The target is a secretion system C-terminal sorting domain-containing protein from Flavobacteriaceae.

Target sequence: MEGFSIYPNPVSNNVFTISSASSLEKQVKLYNTVGTLVLDKIVSNKQRINVSHLNAGIYILRVIENNKTATRKLVIK

Starting antibody Fv, numbered sequentially along each chain: VH: EVQLQQSGAELVKPGASVKLSCTASGFTSDDVYSHWVKQRPEQGLEWIGRINPEYGLIKYDPKFQGKATITADTSSNSAYLQLSSLTSEDTAVYYCSRSPNRFNNMYWGQGTLVTVSA VL: DIQMTQSPSSLSASLGGKVTITCKASQDIEKDVAWYQHKPGKGPRLLIHYASQLQPGIPSRFSGSGSGRDYSFSISNLEPEDIATYYCLQDLLTPTFGGGTKLEIK

A model of the two together, with the target as the first chain:
């Protein structure tokens, strides 16, 4: 996924942003450490994503755009 | 508590258009997805499409392209489904739903019956 | 386009019993499946998402499982309020419902 980034990481103020080189919509999946899906959202490029309902901790972020995926560790403080 | 109220039943003639509405109360954010679902008499459910007007995210099932137009008005907290060039195949109950994401806090309206009759 | 083949189309069971409904996808859907309850005159009700995750407020007698193309949904300790039509939905691509299962109590 060209130009993919997430920020901030660690997340502060309960919001993070996803961007890539493409303006196509992105599916954002967030899993806790035991594999439970805790967020599944369709977002636009550079959309702010609210995670205020999630506990502080380590999560696995998977982003899907046009059949391409990116996986990152997301830390929520 | 979120409540969805759909517009009343419609009796319309073939070739006409109809616009259905779905108004929410109790939502605190404009970042929500409104979906439309069709159920023909004694048939299963069919997904029509969805809209998130805050971010311009619109998608249709290809079977409904040209038939259905989904719009929203954030100031009235409403979503709309317009059906054009009505035929007997459009006779159905139409449901709306809303949620801030794909699985949490999914709410549904009571359904709107559209009857297309000469 | 992903097809969902739901079985059976109708089902009769006794109060207190258990029923199981299945859906088979035409391709791997990566657990992106939900289960809905639908009663006449009401909107559909989401019970389960991501194959096995119960929605808040849904009794634990409802359960789901599966992976790949093969998914199951069960209701244990059947109650009269469980009389409904049940649908699976895949949401990996353009959402498609299974054909539905009408559940009746004898």
């Amino acid at each position: 996924m060209e130009g993919f980034s997430i920020y901030p990481n660690p997340v502060s103020n309960n919001v993070f942003t996803i961007s890539s080189a493409s303006s196509l919509e992105k599916q954002v999946k967030l899993y806790n450490t035991v594999g439970t899906l805790v967020l599944d959202k369709i977002v636009s490029n550079k959309q702010r994503i609210n995670v205020s309902h999630l506990n502080a901790g380590i999560y696995i972020l998977r982003v899907i755009e046009n059949n391409k995926t990116a996986t990152r560790k997301l830390v929520i403080k | 508590e979120v409540q969805l109220q759909q517009s009343g039943a419609e009796l319309v003639k073939p070739g006409a258009s109809v616009k259905l509405s779905c108004t929410a109360s109790g939502f605190t954010s404009d970042d929500v997805y409104s979906h439309w679902v069709k159920q023909r008499p004694e048939q299963g459910l069919e997904w029509i499409g969805r809209i998130n007007p805050e971010y311009g995210l619109i998608k249709y099932d290809p079977k409904f392209q040209g038939k259905a137009t989904i719009t929203a008005d954030t100031s009235s907290n409403s979503a709309y489904l317009q059906l054009s060039s009505l035929t007997s195949e459009d006779t159905a109950v139409y449901y709306c739903s809303r949620s801030p994401n794909r699985f949490n806090n999914m709410y549904w309206g009571q359904g709107t019956l559209v009857t297309v009759s000469a | 386009d992903i097809q969902m083949t739901q079985s059976p189309s109708s089902l009769s069971a006794s109060l207190g019993g258990k029923v199981t409904i299945t859906c088979k996808a035409s391709q791997d859907i990566e657990k992106d499946v939900a289960w809905y309850q639908h009663k006449p005159g009401k909107g559909p009700r989401l019970l389960i998402h991501y194959a096995s995750q119960l929605q808040p407020g849904i009794p634990s007698r409802f359960s789901g499982s599966g992976s790949g193309r093969d998914y199951s949904f069960s209701i244990s300790n059947l109650e009269p309020e469980d009389i409904a039509t049940y649908y699976c939905l895949q949401d990996l691509l353009t959402p498609t419902f299974g054909g539905g299962t009408k559940l009746e109590i004898k």

Every structure and binding outcome here is predicted, not measured.

Problem: Heavy-chain Asp31 (CDR-H1) forms a salt bridge with target Lys41, while heavy-chain Arg50 (CDR-H2) pairs with target Glu25 and touches Ile42. What follows from Asp31 to Leu with Arg50 to Gly?

Solution: Computed binding goes down sharply, with no reliable pose. Removing both charges probably costs useful anchors. The starting design remains the current lead.

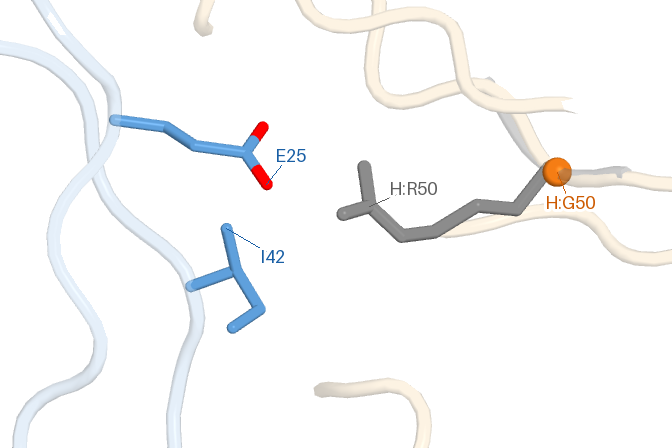
Heavy-chain Arg50 to Gly, overlaid on the starting pose near target Glu25 and Ile42, with the old side chain gray, the new orange and target residues blue. Dashes in these pictures mark polar contacts in a single prediction; some don't hold up in repeat predictions, and the text doesn't count them.

Problem: Heavy-chain Tyr55 (CDR-H2) rests against target Gln47. How does Tyr55 to Asn fare alongside heavy-chain Asp31 to Glu, at the Lys41 bridge?

Solution: The pair is expected to hurt and is dropped. Placement is uncertain; a lost ring or an overlong acid could be responsible.

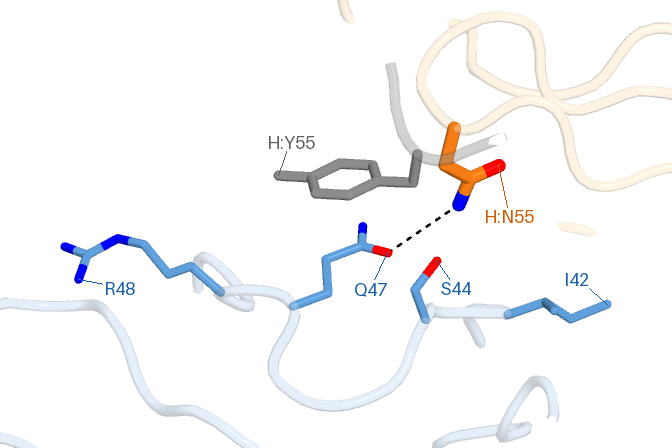
Heavy-chain Tyr55 to Asn near target Gln47 and Arg48.

Problem: Heavy-chain Tyr33 (CDR-H1) touches target Ile42 and hydrogen-bonds to its backbone; heavy-chain Asn101 (CDR-H3) grazes target Asp40 and Lys41. What if both become Leu?

Solution: Computed binding goes down, so the lead stays. Leu33 keeps the Ile42 contact without the hydrogen bond, and Leu101 meets Lys41. A flat ring may suit position 33 better.

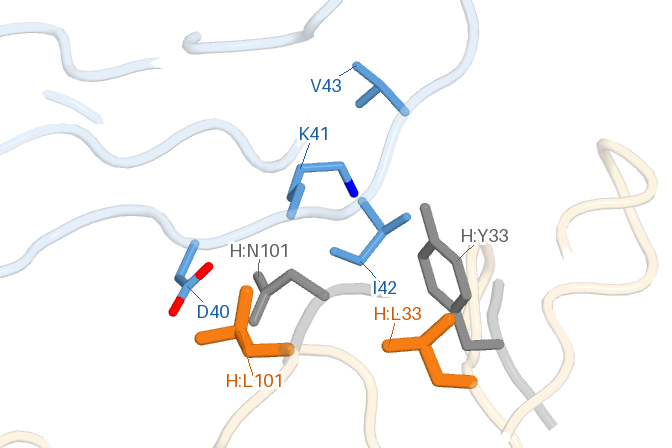
Heavy-chain Tyr33 to Leu and Asn101 to Leu near target Lys41 and Ile42.

Problem: Heavy-chain Pro100 bonds through its backbone to target Lys41, and heavy-chain Phe103 lies against target Val38 and Leu39. What about Pro100 to Gln with Phe103 to Trp?

Solution: Computed binding goes up, making this the current lead. Gln100 only brushes Lys41, while Trp103 contacts and hydrogen-bonds to Asp40. A ring that can donate a hydrogen bond plausibly suits this acid, though either replacement could contribute.

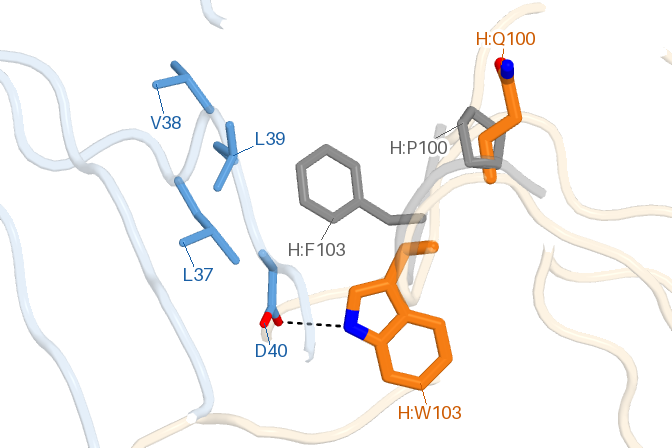
Heavy-chain Phe103 to Trp and Pro100 to Gln near target Leu39 and Asp40.

Problem: Heavy-chain Arg102 holds target Asp40 by a salt bridge and a backbone bond, hydrogen-bonds to Gln27, touches Ile42 and sits near the like-charged Lys29. Light-chain Leu93 (CDR-L3) skims target Asn67. What do Arg102 to Tyr and Leu93 to Phe do?

Solution: They are expected to hurt and are set aside. Tyr102 retains the backbone bond and Ile42 contact, and Phe93 leans on Asn67. In this setting, that apparently cannot repay the lost salt bridge and Gln27 bond.

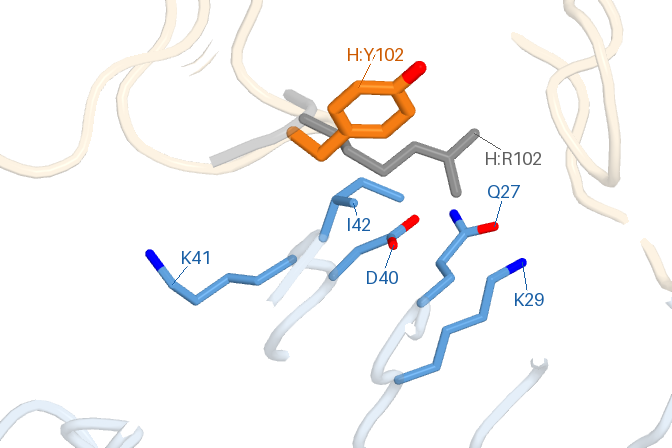
Heavy-chain Arg102 to Tyr near target Gln27, Asp40 and Ile42.

Problem: Heavy-chain Arg102 and Trp103 both engage target Asp40. What if each becomes Tyr?

Solution: Computed binding goes down steeply, and no dependable pose emerges. Disturbing both side-chain bonds to Asp40 may unsettle the loop. The lead stands.

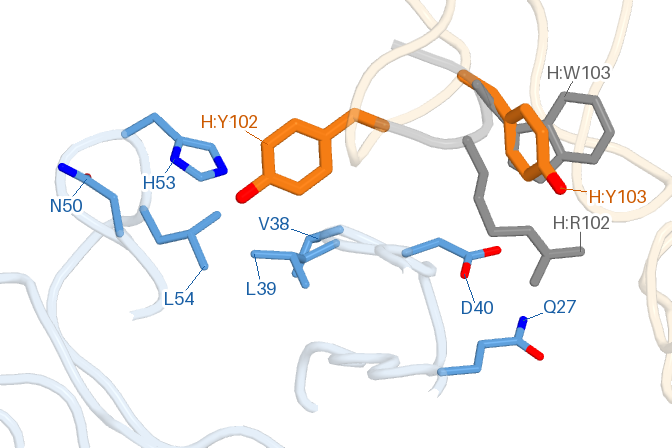
Heavy-chain Arg102 to Tyr and Trp103 to Tyr, overlaid on the lead's pose near target Leu39 and Asp40.

Problem: Light-chain Tyr50 (CDR-L2) covers target Tyr31 and Leu37, and framework His49 beside it grazes Leu37. How do Tyr50 to Arg and His49 to Gln fare with heavy-chain Asp31 to Leu and Tyr55 to Asn, at target Lys41 and Gln47?

Solution: This set is expected to hurt badly and is discarded. Placement is unreliable, perhaps because aromatic contacts and a salt bridge go together.

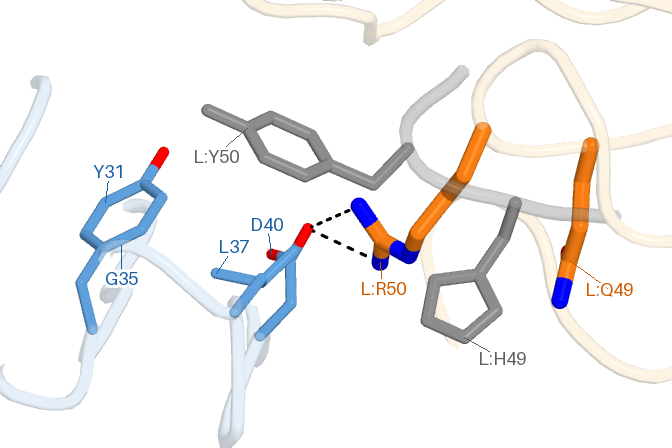
Light-chain Tyr50 to Arg and His49 to Gln near target Tyr31 and Leu37.

Problem: Light-chain Asp32 (CDR-L1) pairs with target Lys29 but lies near the acidic Asp40. Light-chain Gln53 touches target Leu37 and bonds to its backbone. What comes of Asp32 to Ser with Gln53 to Asn?

Solution: Computed binding goes down a long way, leaving the lead unchanged. Ser32 hydrogen-bonds to Lys29, but Asn53 seems too short to reach the target. Heavy-chain links to Lys41 and Ile42 also disappear, suggesting a wider shift.

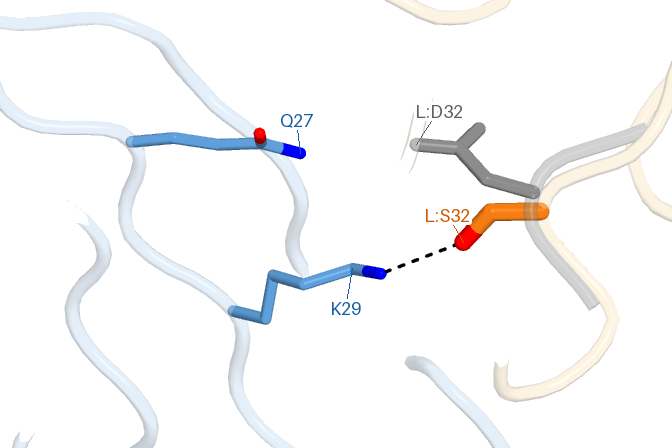
Light-chain Asp32 to Ser near target Gln27 and Lys29.

Problem: Heavy-chain Tyr55, Asn101 and Arg102 contact target Gln47, Lys41 and Asp40 respectively, and light-chain Gln53 holds target Leu37. What if they become His, Asp, His and Phe, in that order?

Solution: Computed binding goes down greatly, without a trustworthy pose, and the lead stays. Removing a positive charge and adding an acid near Asp40 may contribute.

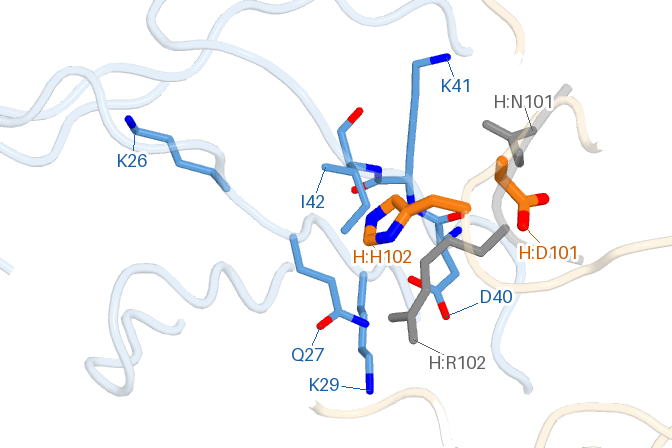
Heavy-chain Arg102 to His and Asn101 to Asp, overlaid on the lead's pose near target Asp40 and Lys41.

Problem: Heavy-chain Leu57 spans target Ile42, Val43 and Ser44, while heavy-chain Trp103 bonds to target Asp40. What results from Leu57 to Val with Trp103 to His?

Solution: The pair is expected to hurt considerably and is dropped. The pose is uncertain; both smaller side chains may leave gaps.

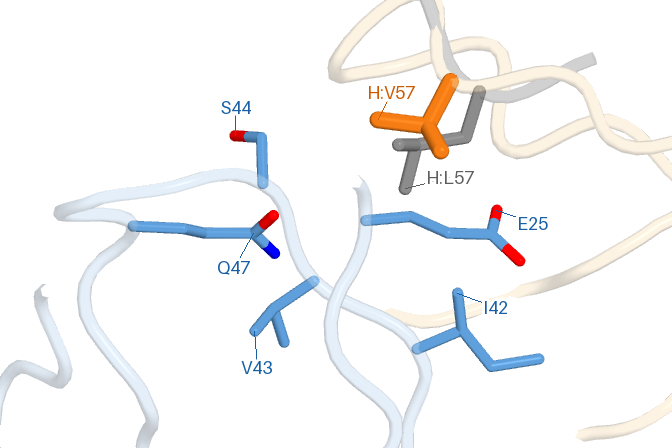
Heavy-chain Leu57 to Val near target Ile42, Val43 and Ser44.

Problem: Heavy-chain Asn101 touches target Lys41, Arg102 and Trp103 grip target Asp40, and light-chain Asp91 has no lasting contact. What if all three heavy-chain residues become Tyr, with Asp91 to Thr?

Solution: Computed binding goes up, and this becomes the current lead. Tyr101 contacts target Leu39 and Lys41 and hydrogen-bonds to His53. Tyr102 keeps the Asp40 backbone bond, Tyr103 covers Leu39 and Asp40, and Thr91 brushes Gln27. Tyr102 and Tyr103 alone fared poorly, so Tyr101, Thr91 or both make the difference, perhaps by broadening contact or removing an unpaired charge.

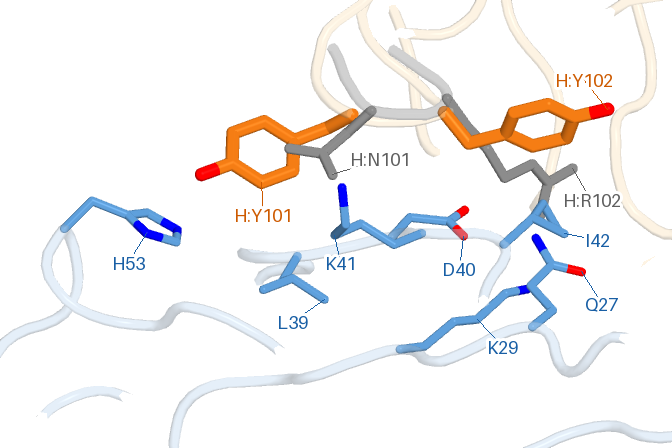
Heavy-chain Arg102 to Tyr and Asn101 to Tyr near target Asp40, Lys41 and His53.

Problem: On the heavy chain, Val32 has no steady partner, Tyr55 meets target Gln47, Gln100 bonds to target Lys41, and Tyr103 covers target Leu39 and Asp40. What if they become Tyr, Asn, Leu and Gly, respectively?

Solution: Computed binding goes down sharply, with no reliable placement. Gly103 may loosen the loop while surrendering a ring, though no cause is isolated. The lead holds.

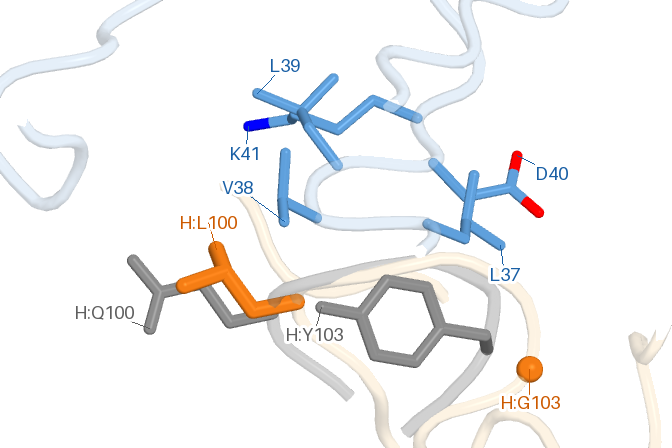
Heavy-chain Tyr103 to Gly and Gln100 to Leu near target Leu39, Asp40 and Lys41.

Problem: Heavy-chain Asn105 makes no steady contact, and light-chain Leu93 skims target Asn67. How does Asn105 to Met with Leu93 to Phe fare?

Solution: It is expected to help and becomes the current lead. Phe93 meets target Ile64 and bonds through its backbone to Gln27; Met105 stays off the target. Heavy-chain Tyr101 trades Leu39 and Lys41 contacts for an Asp40 backbone bond, and Tyr102 reaches Leu37. Phe93 appeared in a losing trial earlier, so its value probably depends on its surroundings.

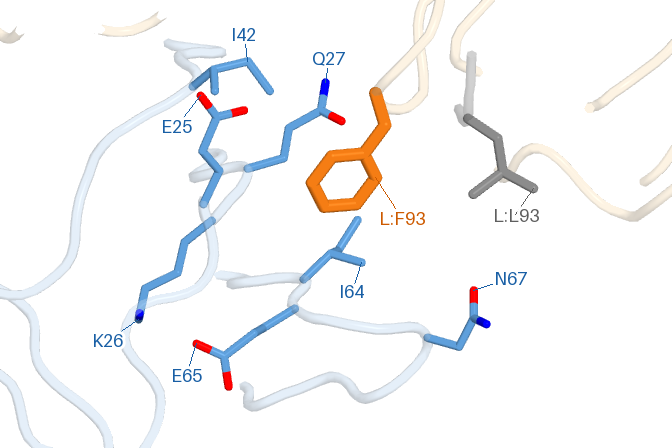
Light-chain Leu93 to Phe near target Gln27, Ile64 and Asn67.

Problem: Heavy-chain Tyr55 touches target Gln47, and light-chain Asp32 bridges to target Lys29. What about Tyr55 to Asp with Asp32 to Glu?

Solution: Computed binding goes down steeply and the pose is unsettled, so neither is kept. Besides the lost ring, the longer Glu32 might approach target Asp40 too closely.

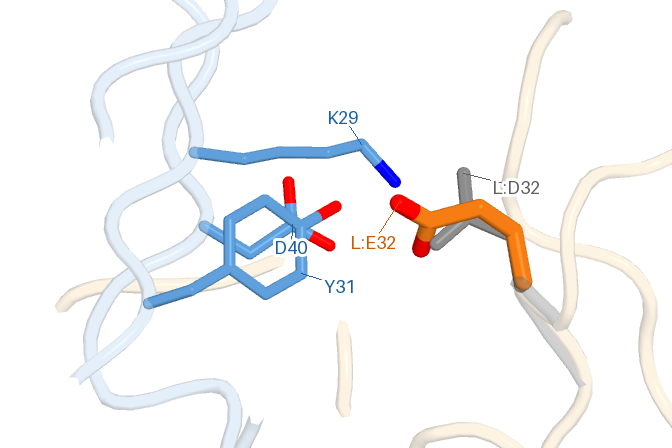
Light-chain Asp32 to Glu, overlaid on the lead's pose near target Lys29 and Asp40.

Problem: Heavy-chain Asp31 pairs with target Lys41, Tyr55 meets Gln47, Tyr101 engages Asp40 and His53, and Tyr102 lines Leu37 to Leu39. What if these heavy-chain residues become Lys, Trp, Phe and Leu, respectively?

Solution: They are expected to hurt severely and are dropped. No dependable pose forms; repulsion between the new Lys31 and target Lys41 is one plausible cause.

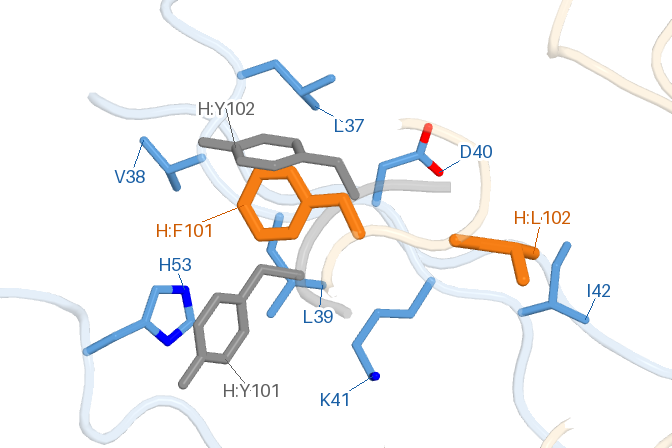
Heavy-chain Tyr102 to Leu and Tyr101 to Phe, overlaid on the lead's pose near target Leu37, Asp40 and His53.

Problem: Heavy-chain Tyr33 touches and bonds to target Ile42, and light-chain Glu30 pairs with target Arg62. What do Tyr33 to His and Glu30 to Asp do?

Solution: Computed binding goes up, giving a new current lead. His33 keeps the Ile42 contact without the hydrogen bond, and Asp30 keeps the salt bridge. Heavy-chain Asp31 gains a bond to target Gln47, and heavy-chain Arg50 regains Ile42 contact. Smaller side chains may permit closer seating.

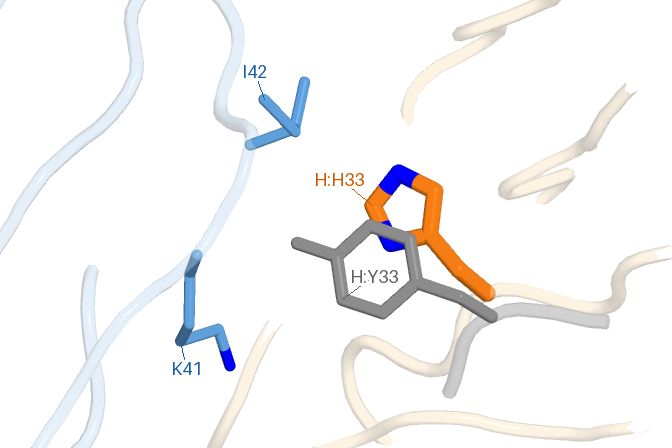
Heavy-chain Tyr33 to His near target Lys41 and Ile42.

Problem: Heavy-chain His33 rests on target Ile42, while light-chain Lys31 has no steady partner. What follows from His33 to Tyr with Lys31 to Asp?

Solution: Computed binding goes down greatly, with uncertain placement, and the lead stays. Earlier leads tolerated Tyr33, which casts suspicion on the charge reversal, but the contacts offer no clear explanation.

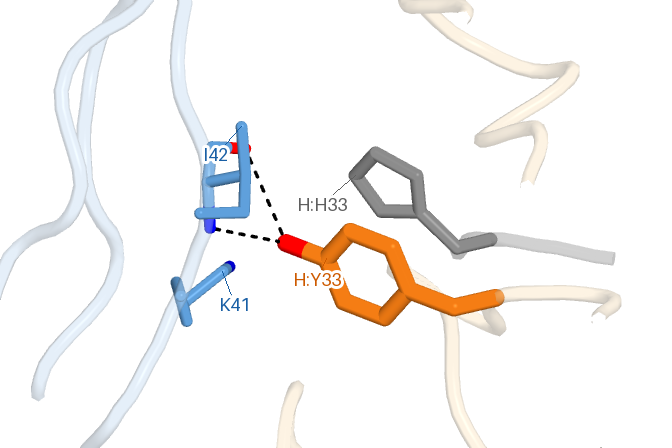
Heavy-chain His33 to Tyr near target Lys41 and Ile42.

Problem: Light-chain Leu92 grazes target Gln27 and Ile64; heavy-chain Asn52 and light-chain Gln55 and Pro95 make no steady contact. How do Leu92 to Phe, Asn52 to Asp, Gln55 to His and Pro95 to Ser fare together?

Solution: They are expected to help and are carried forward. Phe92 settles against Ile64, Asp52 brushes target Gln47, and His55 and Ser95 stay clear. Light-chain Asp30 gains target Lys29 and Ile64, while Phe93 leaves Ile42. Fuller coverage of the nonpolar Ile64 may contribute, though no replacement is tested alone.

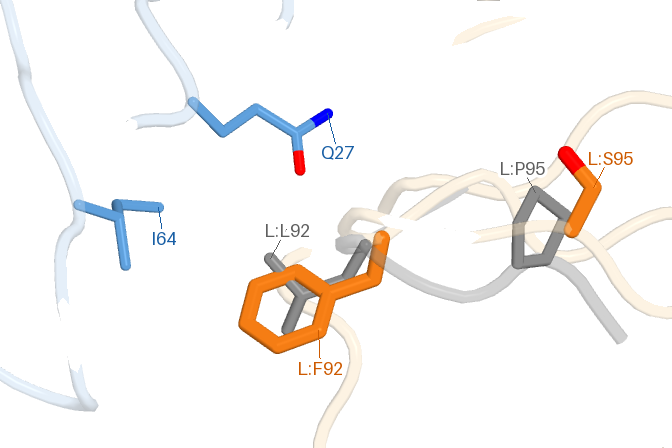
Light-chain Leu92 to Phe and Pro95 to Ser near target Gln27 and Ile64.

This lead is the best overall, with a confidently modelled interface and computed binding far above the start: VH: EVQLQQSGAELVKPGASVKLSCTASGFTSDDVHSHWVKQRPEQGLEWIGRIDPEYGLIKYDPKFQGKATITADTSSNSAYLQLSSLTSEDTAVYYCSRSQYYYNMMYWGQGTLVTVSA VL: DIQMTQSPSSLSASLGGKVTITCKASQDIDKDVAWYQHKPGKGPRLLIHYASQLHPGIPSRFSGSGSGRDYSFSISNLEPEDIATYYCLQTFFTSTFGGGTKLEIK

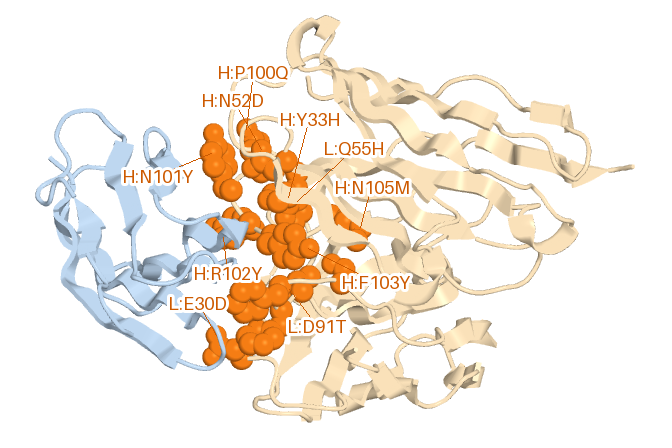
The final complex, with the target pale blue, the binder pale orange and side chains that differ from the start as orange spheres.

The predictions favor aromatic coverage of the target's Leu37 to Ile42 stretch, with heavy-chain Tyr101, Tyr102 and Tyr103 supplying rings and hydrogen bonds to its backbone. Heavy-chain His33 covers Ile42, Tyr55 covers Gln47, and Leu57 covers Val43 and Ser44. On the light chain, Tyr50 and Gln53 hold target Tyr31 and Leu37, while Phe92 and Phe93 cover Ile64.

Around these, the predictions favor matched charges: short acids at light-chain 30 and 32 for target Lys29 and Arg62, heavy-chain Arg50 for Glu25, heavy-chain Glu54 for Arg48, and heavy-chain Asp31 beside Lys41. They disfavor combinations that replace heavy-chain Asp31 or Tyr55, alter light-chain Asp32, shorten heavy-chain Leu57 or light-chain Gln53, or strip rings from CDR-H3. Every trial combines replacements, so these preferences are inferences that depend on the neighboring residues.